How does an antibody grip a patch of exposed leucines and other greasy side chains when polar and charged groups lie all around it? That is the problem at this largely helical site on an anti-sigma factor NepR domain-containing protein from Bradyrhizobium.

Here is the target: MNQDDDHELEEMFVGEMTEGYLDGRKEDSPEPSANRSQSYCHGFANGRDDLAKSPRLPAFMLRILAELAIKEDVRKLRAGRLH

And here is our starting antibody Fv: VH: QVQLVQSGAEVKKPGASVKVSCKASGYTSTYDLINWVRQATGQGLEWMGWMLPVLGKTGYAQKFQGRVTMTRNTSISTAYMELSSLRSEDTAVYYCARFDLEKIYRGVDYSDVWGQGTTVTVSS VL: QSVLTQPPSVSAAPGQKVTISCSGSSSNIGSYGVYWYQQLPGTAPKLLIYSNNKRPSGIPDRFSGSKSGTSATLGITGLQTGDEADYYCGTFEDGDDFIGVFGGGTKLTVL

The predicted pose of the binder on its target:
């Protein structure tokens, strides 16, 4: 697999994470549906925590979760493209 | 319905090492964080460290830095904790526990999974 | 270096309410979610409460959790003899590395 191709996909999912964060900052946004990306869902939860001023996990672990969410989303998208 | 099955009891002499295994059965997740916790007889729980199988990343409690190594073999869904330079105060039951970090973070319905425990006895 | 402080023991009669406290600091309870574990004699711990006040599926609502400032509380109502166990609070600690911490445990006796 070409590692450079993952950079473009990762940037797309960073965008979804940002969208989720902005939605999570809004009190009346619904909880993410099951078909939303892991990146979106991570961002949404982080936005909820910032809205409540109540982080659930240490910043170090949140960075790991963000990395895992993006990598999982890229993996799923590539698996669909290869099939 | 994930279960964690640990290796059997060990008797060791001071200065030796022990390696405890923790095999997952059933569905596992990219977000599974394997924690290792020990408990001496009549004492409280003591957190030793964590290992994230998907990335191979670890974090160890300061007390165990330099003596503990946590590894995995993803092809057989097994995590390992190795403790070296054993002393009598390392006599304890050692547990592995699986936490799904994403479910905890999202606030979805979650329940942890613990292994049955592995008794390690260190005696001269 | 942080310490989560729990009373060593509490007791109450069947049907009554009991609370178990967990005191920490701004670098742990004041910053992160609190977890509560029940350990029945001779068994592995079981999660009762996660993220301050959430219950896993299968945990009855007579178990509750709360957090205020740098302290957390586990509440148990309708006490049953089967609740006699050790109870531990746990959370994370600030630092460059991820660190988990436990309280010393509280033995609940149901009289």
């Amino acid at each position: 697999m070409n590692q450079d191709d993952d950079h473009e996909l990762e940037e797309m999912f960073v965008g979804e994470m940002t969208e989720g964060y902005l939605d999570g900052r809004k009190e009346d946004s619904p909880e993410p549906s099951a078909n939303r990306s892991q990146s979106y869902c991570h961002g949404f939860a982080n936005g909820r925590d910032d809205l409540a001023k109540s982080p659930r996990l240490p910043a170090f672990m949140l960075r790991i979760l963000a990395e895992l969410a993006i990598k999982e989303d890229v993996r799923k998208l590539r698996a669909g493209r290869l099939h | 319905q994930v279960q964690l099955v640990q290796s059997g009891a060990e008797v060791k002499k001071p200065g030796a090492s022990v390696k405890v295994s923790c095999k997952a059965s059933g569905y596992t997740s990219t977000y599974d964080l394997i924690n290792w916790v020990r408990q001496a007889t009549g004492q409280g729980l003591e957190w030793m460290g964590w290992m994230l199988p998907v990335l191979g990343k670890t974090g160890y409690a300061q007390k165990f830095q330099g003596r503990v190594t946590m590894t995995r073999n993803t092809s057989i869904s097994t995590a390992y904790m190795e403790l070296s330079s054993l002393r009598s105060e390392d006599t304890a039951v050692y547990y592995c526990a699986r936490f799904d970090l994403e479910k905890i973070y999202r606030g979805v319905d979650y329940s942890d999974v613990w292994g049955q425990g592995t008794t390690v006895t260190v005696s001269s | 270096q942080s310490v989560l402080t729990q009373p060593p023991s509490v007791s109450a009669a069947p049907g009554q309410k009991v609370t178990i406290s967990c005191s920490g600091s701004s670098s742990n309870i004041g910053s992160y979610g609190v977890y509560w574990y029940q350990q029945l004699p001779g068994t592995a711990p079981k999660l009762l409460i996660y993220s301050n006040n959430k219950r896993p599926s299968g945990i009855p609502d007579r178990f509750s959790g709360s957090k205020s400032g740098t302290s957390a509380t586990l509440g148990i109502t309708g006490l049953q003899t089967g609740d006699e166990a050790d109870y531990y609070c746990g959370t994370f600690e600030d630092g460059d590395d991820f660190i988990g911490v436990f309280g010393g445990g509280t033995k609940l006796t149901v009289l």

Every structure and outcome we discuss is computed, not measured. Binder residues carry HC or LC, for heavy or light chain, and unprefixed residues are the target's. Numbering runs sequentially along each chain. Each candidate is made from, and compared with, the best so far, our working design.

## Candidate 1

We begin with HC E102Q and LC S31I. The glutamate grazes Q38 and L65, and the serine grazes P55. Predicted binding is essentially unchanged, so we keep the start. The glutamine hydrogen-bonds to Q38, while the isoleucine stays peripheral. Perhaps that bond merely replaces one to water.

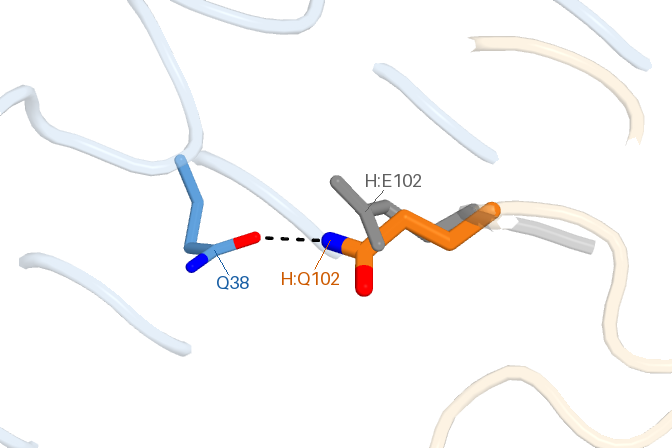
HC E102Q beside target Q38, with the old side chain gray, the new one orange and the target blue. Only one of the repeated predictions is pictured each time, with dashes for its possible hydrogen bonds; the text counts only contacts that most of the models share.

## Candidate 2

HC K57R and LC D97T replace residues that just reach E67 and F60, respectively. The modelled interface improves, and both swaps enter the working design. Arginine forms a salt bridge with E67, while threonine only brushes F60. The bridge is a plausible cause, though neither swap is tested alone.

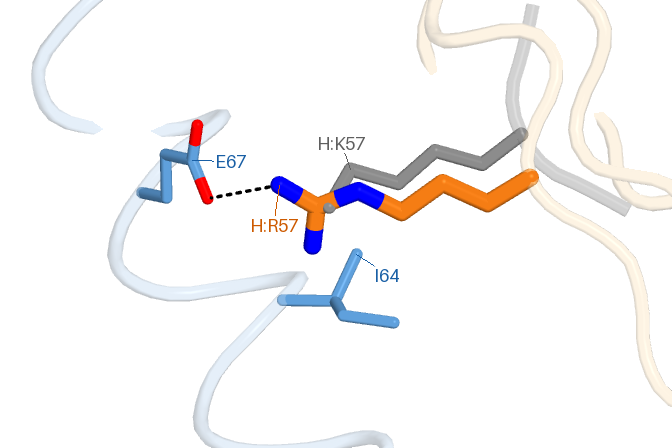
HC K57R with target I64 and E67.

## Candidate 3

Next come HC T30I, HC Y31W and HC R106Y. The threonine skims L68 and E72, the tyrosine rests on L68, and the arginine on C41. This candidate is predicted to bind better, and all three carry forward.

Isoleucine now meets E72, and tryptophan covers Q38, L65, L68 and A69. The new tyrosine lies along Q38, C41, H42 and A45, hydrogen-bonding to H42. Broad rings probably bury more helical surface, but the credit belongs to the group.

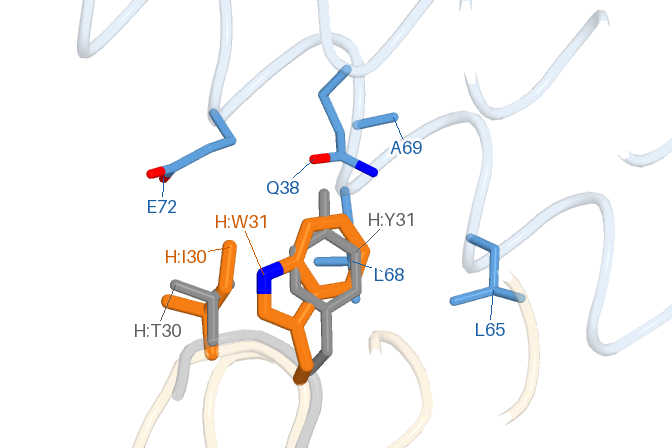
HC Y31W and HC T30I with target Q38, L65, L68, A69 and E72.

## Candidate 4

HC W31M replaces that tryptophan, while LC S31Y and LC T97F change residues at the fringes of P55 and F60. Predicted binding is far worse, and the working design stands. No reliable bound arrangement emerges, so there are no contacts to explain why.

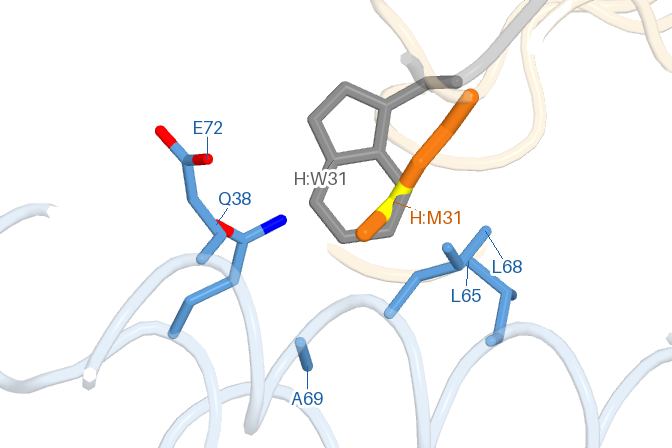
HC W31M with target Q38, L65, L68, A69 and E72.

## Candidate 5

Now consider HC L55S, HC Y105T and LC Y35E. The leucine sits against L68, and LC Y35 has no steady partner. HC Y105 touches H42, A45, R56, L57, L62 and L65, with hydrogen bonds to N46 and R56.

The modelled interface deteriorates sharply, and we keep none of them. The antibody cannot be placed with confidence. Losing nonpolar bulk could be responsible, but so could the added charge.

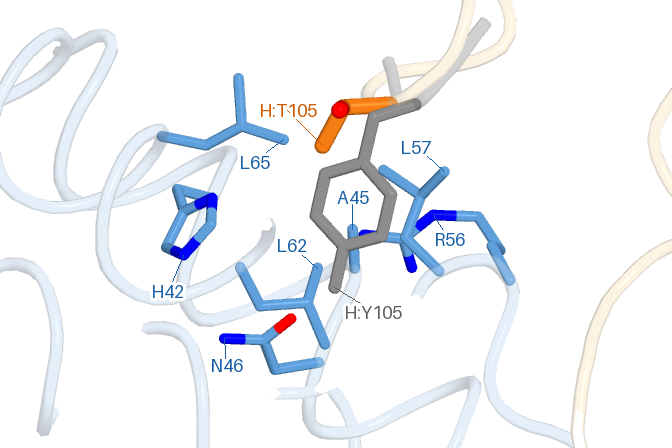
HC Y105T with target H42, A45, N46, R56, L57, L62 and L65.

## Candidate 6

HC W31T alone replaces the ring lying across Q38, L65, L68 and A69. The result is predicted to bind worse, so tryptophan stays. Threonine reaches only L65. This swap isolates the position and suggests that a short side chain cannot span the patch.

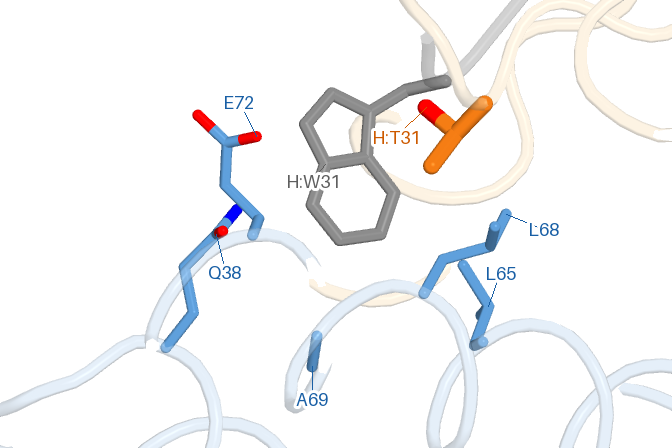
HC W31T with target Q38, L65, L68, A69 and E72.

## Candidate 7

HC I30Y changes the contact with E72, HC Y106L the ring bonded to H42, and LC Y32M the ring over P55, L57 and P58. Predicted binding becomes much worse, and we set these aside. HC Y30 and LC M32 keep their predecessors' partners, but HC L106 loses the helix and merely grazes R56, making it the likeliest cause.

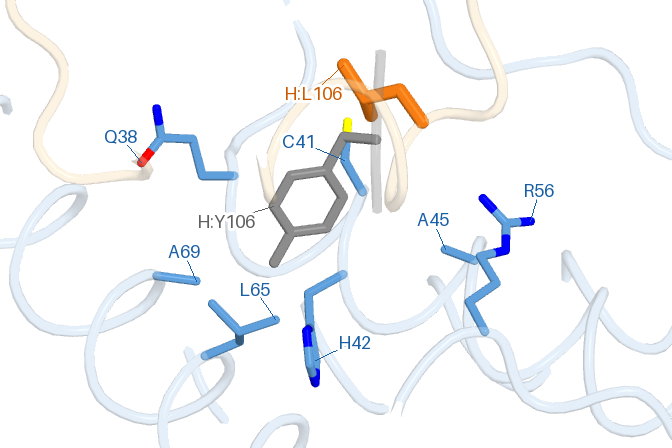
HC Y106L with target residues including Q38, C41, H42, A45 and R56.

## Candidate 8

HC W31R and LC S31D put charges where tryptophan covers the L65 and L68 patch and serine skims P55. The modelled interface deteriorates badly, so neither is kept. Arginine makes a salt bridge with E72, and aspartate finds no lasting contact. An exposed ion pair apparently cannot repay the lost packing.

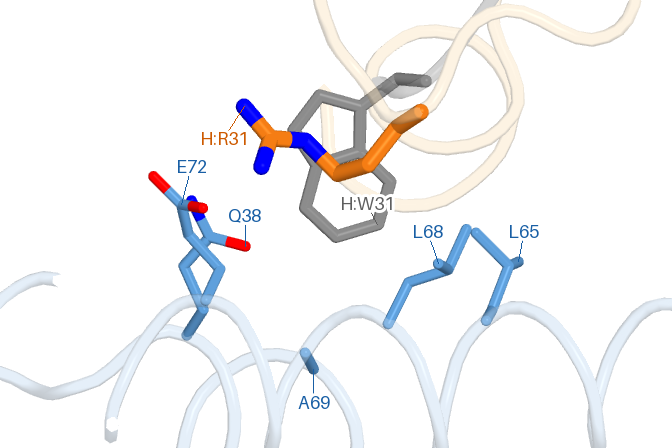
HC W31R with target Q38, L65, L68, A69 and E72.

## Candidate 9

We pair HC E102L with LC F98Y. The glutamate hardly reaches Q38, whereas the phenylalanine presses against P58, F60 and M61. The pair is predicted to bind worse and is dropped. Leucine stays marginal, the new tyrosine loses P58, and HC Y106 trades its bond to H42 for one to Q38. A hydroxyl may suit the greasy patch poorly, though either swap could be responsible.

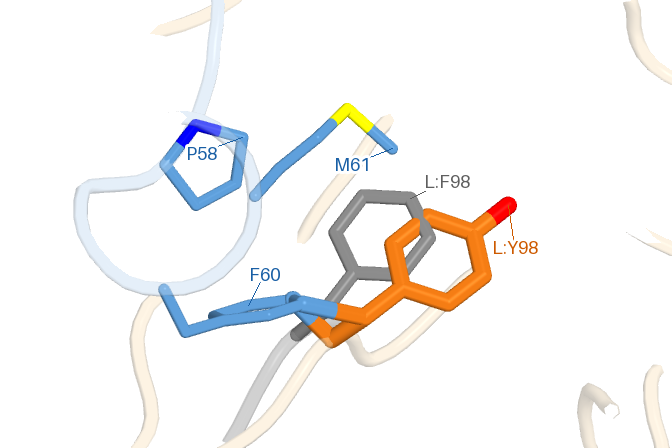
LC F98Y with target P58, F60 and M61.

## Candidate 10

HC Y105M replaces the tyrosine that stretches from H42 and A45 to L57, L62 and L65 and bonds to the backbone of N46. The modelled interface improves greatly, giving us a new working design.

Methionine gives up H42, A45 and N46, but keeps R56, all three leucines and its own backbone hydrogen bond to R56. HC F99 and HC I104 now settle against L57. A flexible, nonpolar chain probably fits among the leucines more comfortably, even with fewer partners.

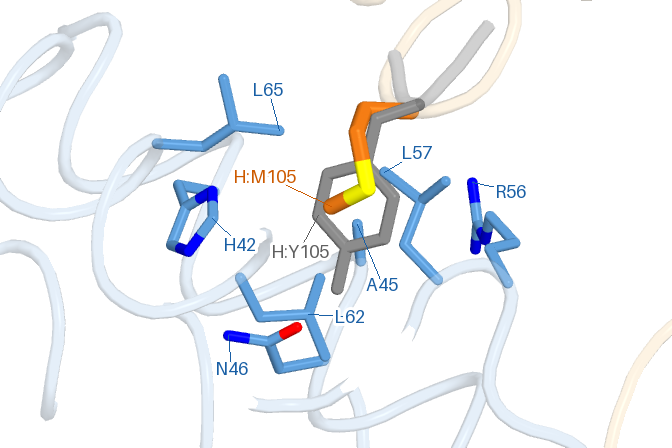
HC Y105M with target H42, A45, N46, R56, L57, L62 and L65.

## Candidate 11

Take HC W50L, HC I104D and LC T97V together. The tryptophan contacts F60 and M61, the isoleucine L57, and the threonine F60. This combination is predicted to bind far worse, and we discard it. Without a dependable model of the complex, we can only suspect the missing ring or the charge near L57.

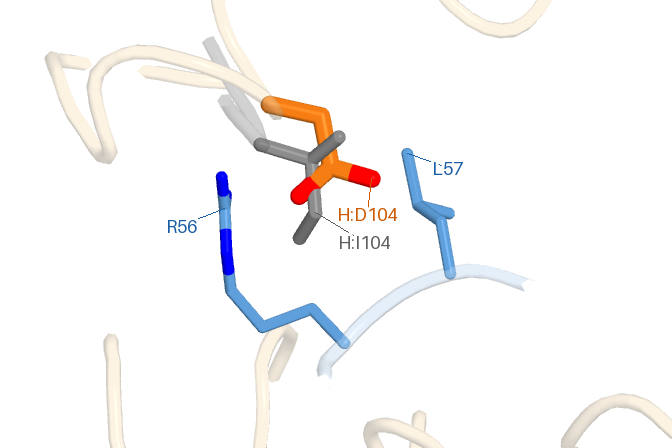
HC I104D with target R56 and L57.

## Candidate 12

HC W31A, HC I104Y and LC S31N alter the cover over L65 and L68, a contact with L57, and a glancing touch on P55. The modelled interface deteriorates, leaving the working design in place. Tyrosine engages R56 and L57, but asparagine stays peripheral and alanine scarcely reaches the helix. Losing tryptophan probably dominates, as the lone threonine swap suggests.

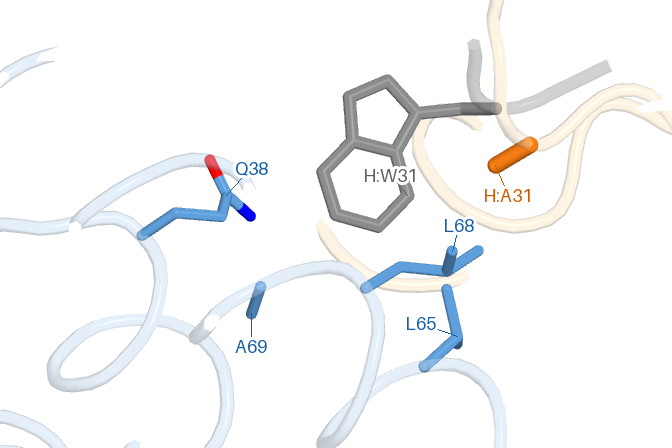
HC W31A with target Q38, L65, L68 and A69.

## Candidate 13

HC L55I and HC L101F exchange two leucines, the first now skimming I64 and K71, the second seated on M61 and L65. Predicted binding is worse, so both leucines remain. Isoleucine only brushes I64. Phenylalanine adds L57, but HC L33, HC I104 and HC M105 lose M61, L57 and L65, respectively. The ring may be crowding its neighbours.

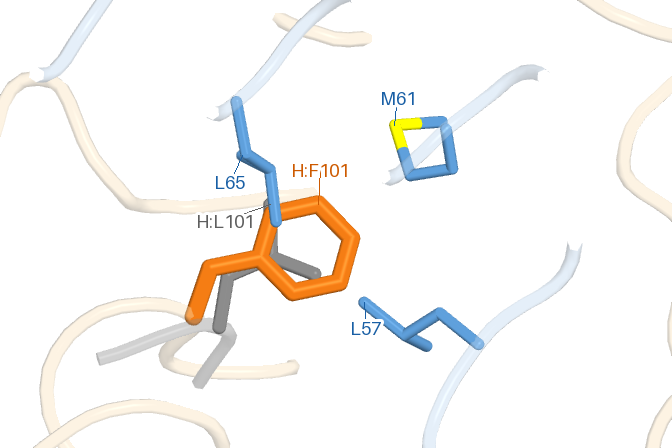
HC L101F with target L57, M61 and L65.

## Candidate 14

Here we have HC F99M, LC Y32M and LC D96L. The phenylalanine touches L57, the tyrosine covers P55, L57 and P58, and the aspartate grazes F60. Predicted binding holds about level, and we retain the working design. HC M99 loses steady contact, LC L96 remains marginal, and LC M32 keeps the tyrosine's partners. That tolerance strengthens the case against HC Y106L in candidate 7.

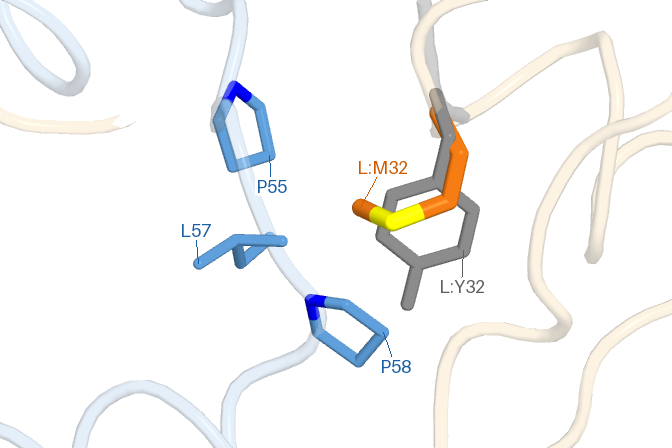
LC Y32M with target P55, L57 and P58.

## Candidate 15

HC L33Y, HC L55D and HC Y106L replace a leucine on M61, a leucine near I64 and K71, and the tyrosine on Q38, C41 and H42. The modelled interface deteriorates severely, and nothing carries forward. HC Y33 keeps M61, aspartate has no stable partner, and HC L106 holds only C41. Losing the ring and its hydrogen bond again looks costly, although that swap never appears alone.

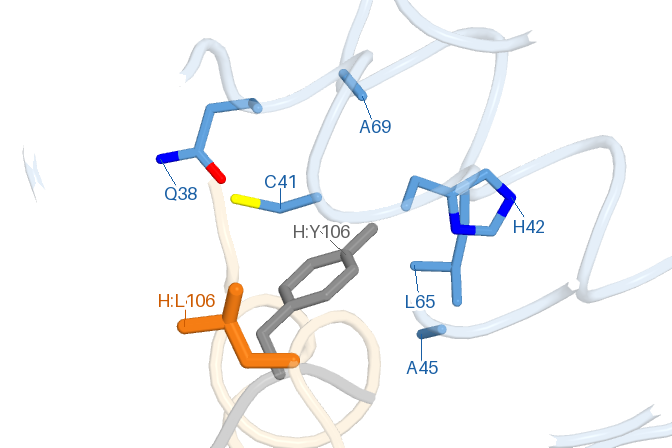
HC Y106L with target residues including Q38, C41, H42 and A45.

## What this target wants

Candidate 10 is the best overall, and is predicted to bind far better than the start. It carries HC T30I, HC Y31W, HC K57R, HC Y105M, HC R106Y and LC D97T.

Here is its sequence: VH: QVQLVQSGAEVKKPGASVKVSCKASGYTSIWDLINWVRQATGQGLEWMGWMLPVLGRTGYAQKFQGRVTMTRNTSISTAYMELSSLRSEDTAVYYCARFDLEKIMYGVDYSDVWGQGTTVTVSS VL: QSVLTQPPSVSAAPGQKVTISCSGSSSNIGSYGVYWYQQLPGTAPKLLIYSNNKRPSGIPDRFSGSKSGTSATLGITGLQTGDEADYYCGTFEDGDTFIGVFGGGTKLTVL

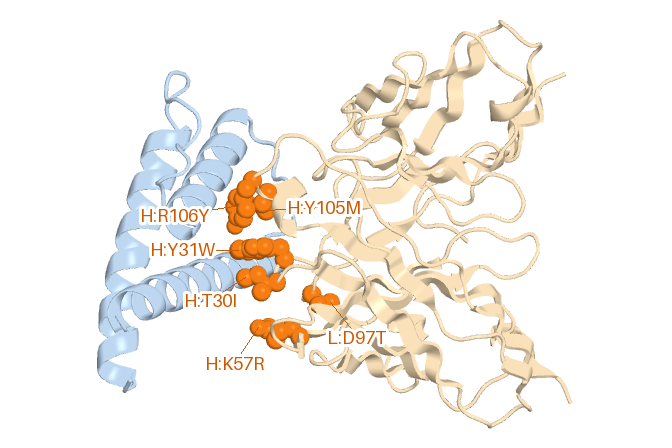
The final complex, with the target pale blue, the binder pale orange and side chains that differ from the start as orange spheres.

The predictions favor nonpolar side chains matched to each patch's shape. The clearest cases are a broad tryptophan at HC 31, across L65 and L68, and a flexible methionine at HC 105, among L57, L62 and L65. Grouped swaps also support tyrosine at HC 106, bonding to H42, and arginine at HC 57, although in the final model it rests on I64 without the E67 bridge.

Around L57, P58, F60 and M61, the predictions favor keeping HC W50, HC L101, HC I104 and LC F98, while LC 32 accepts tyrosine or methionine. They argue against shrinking the rings at HC 31 and HC 106, putting charge on the greasy patches, or adding bulk where neighbours already fit.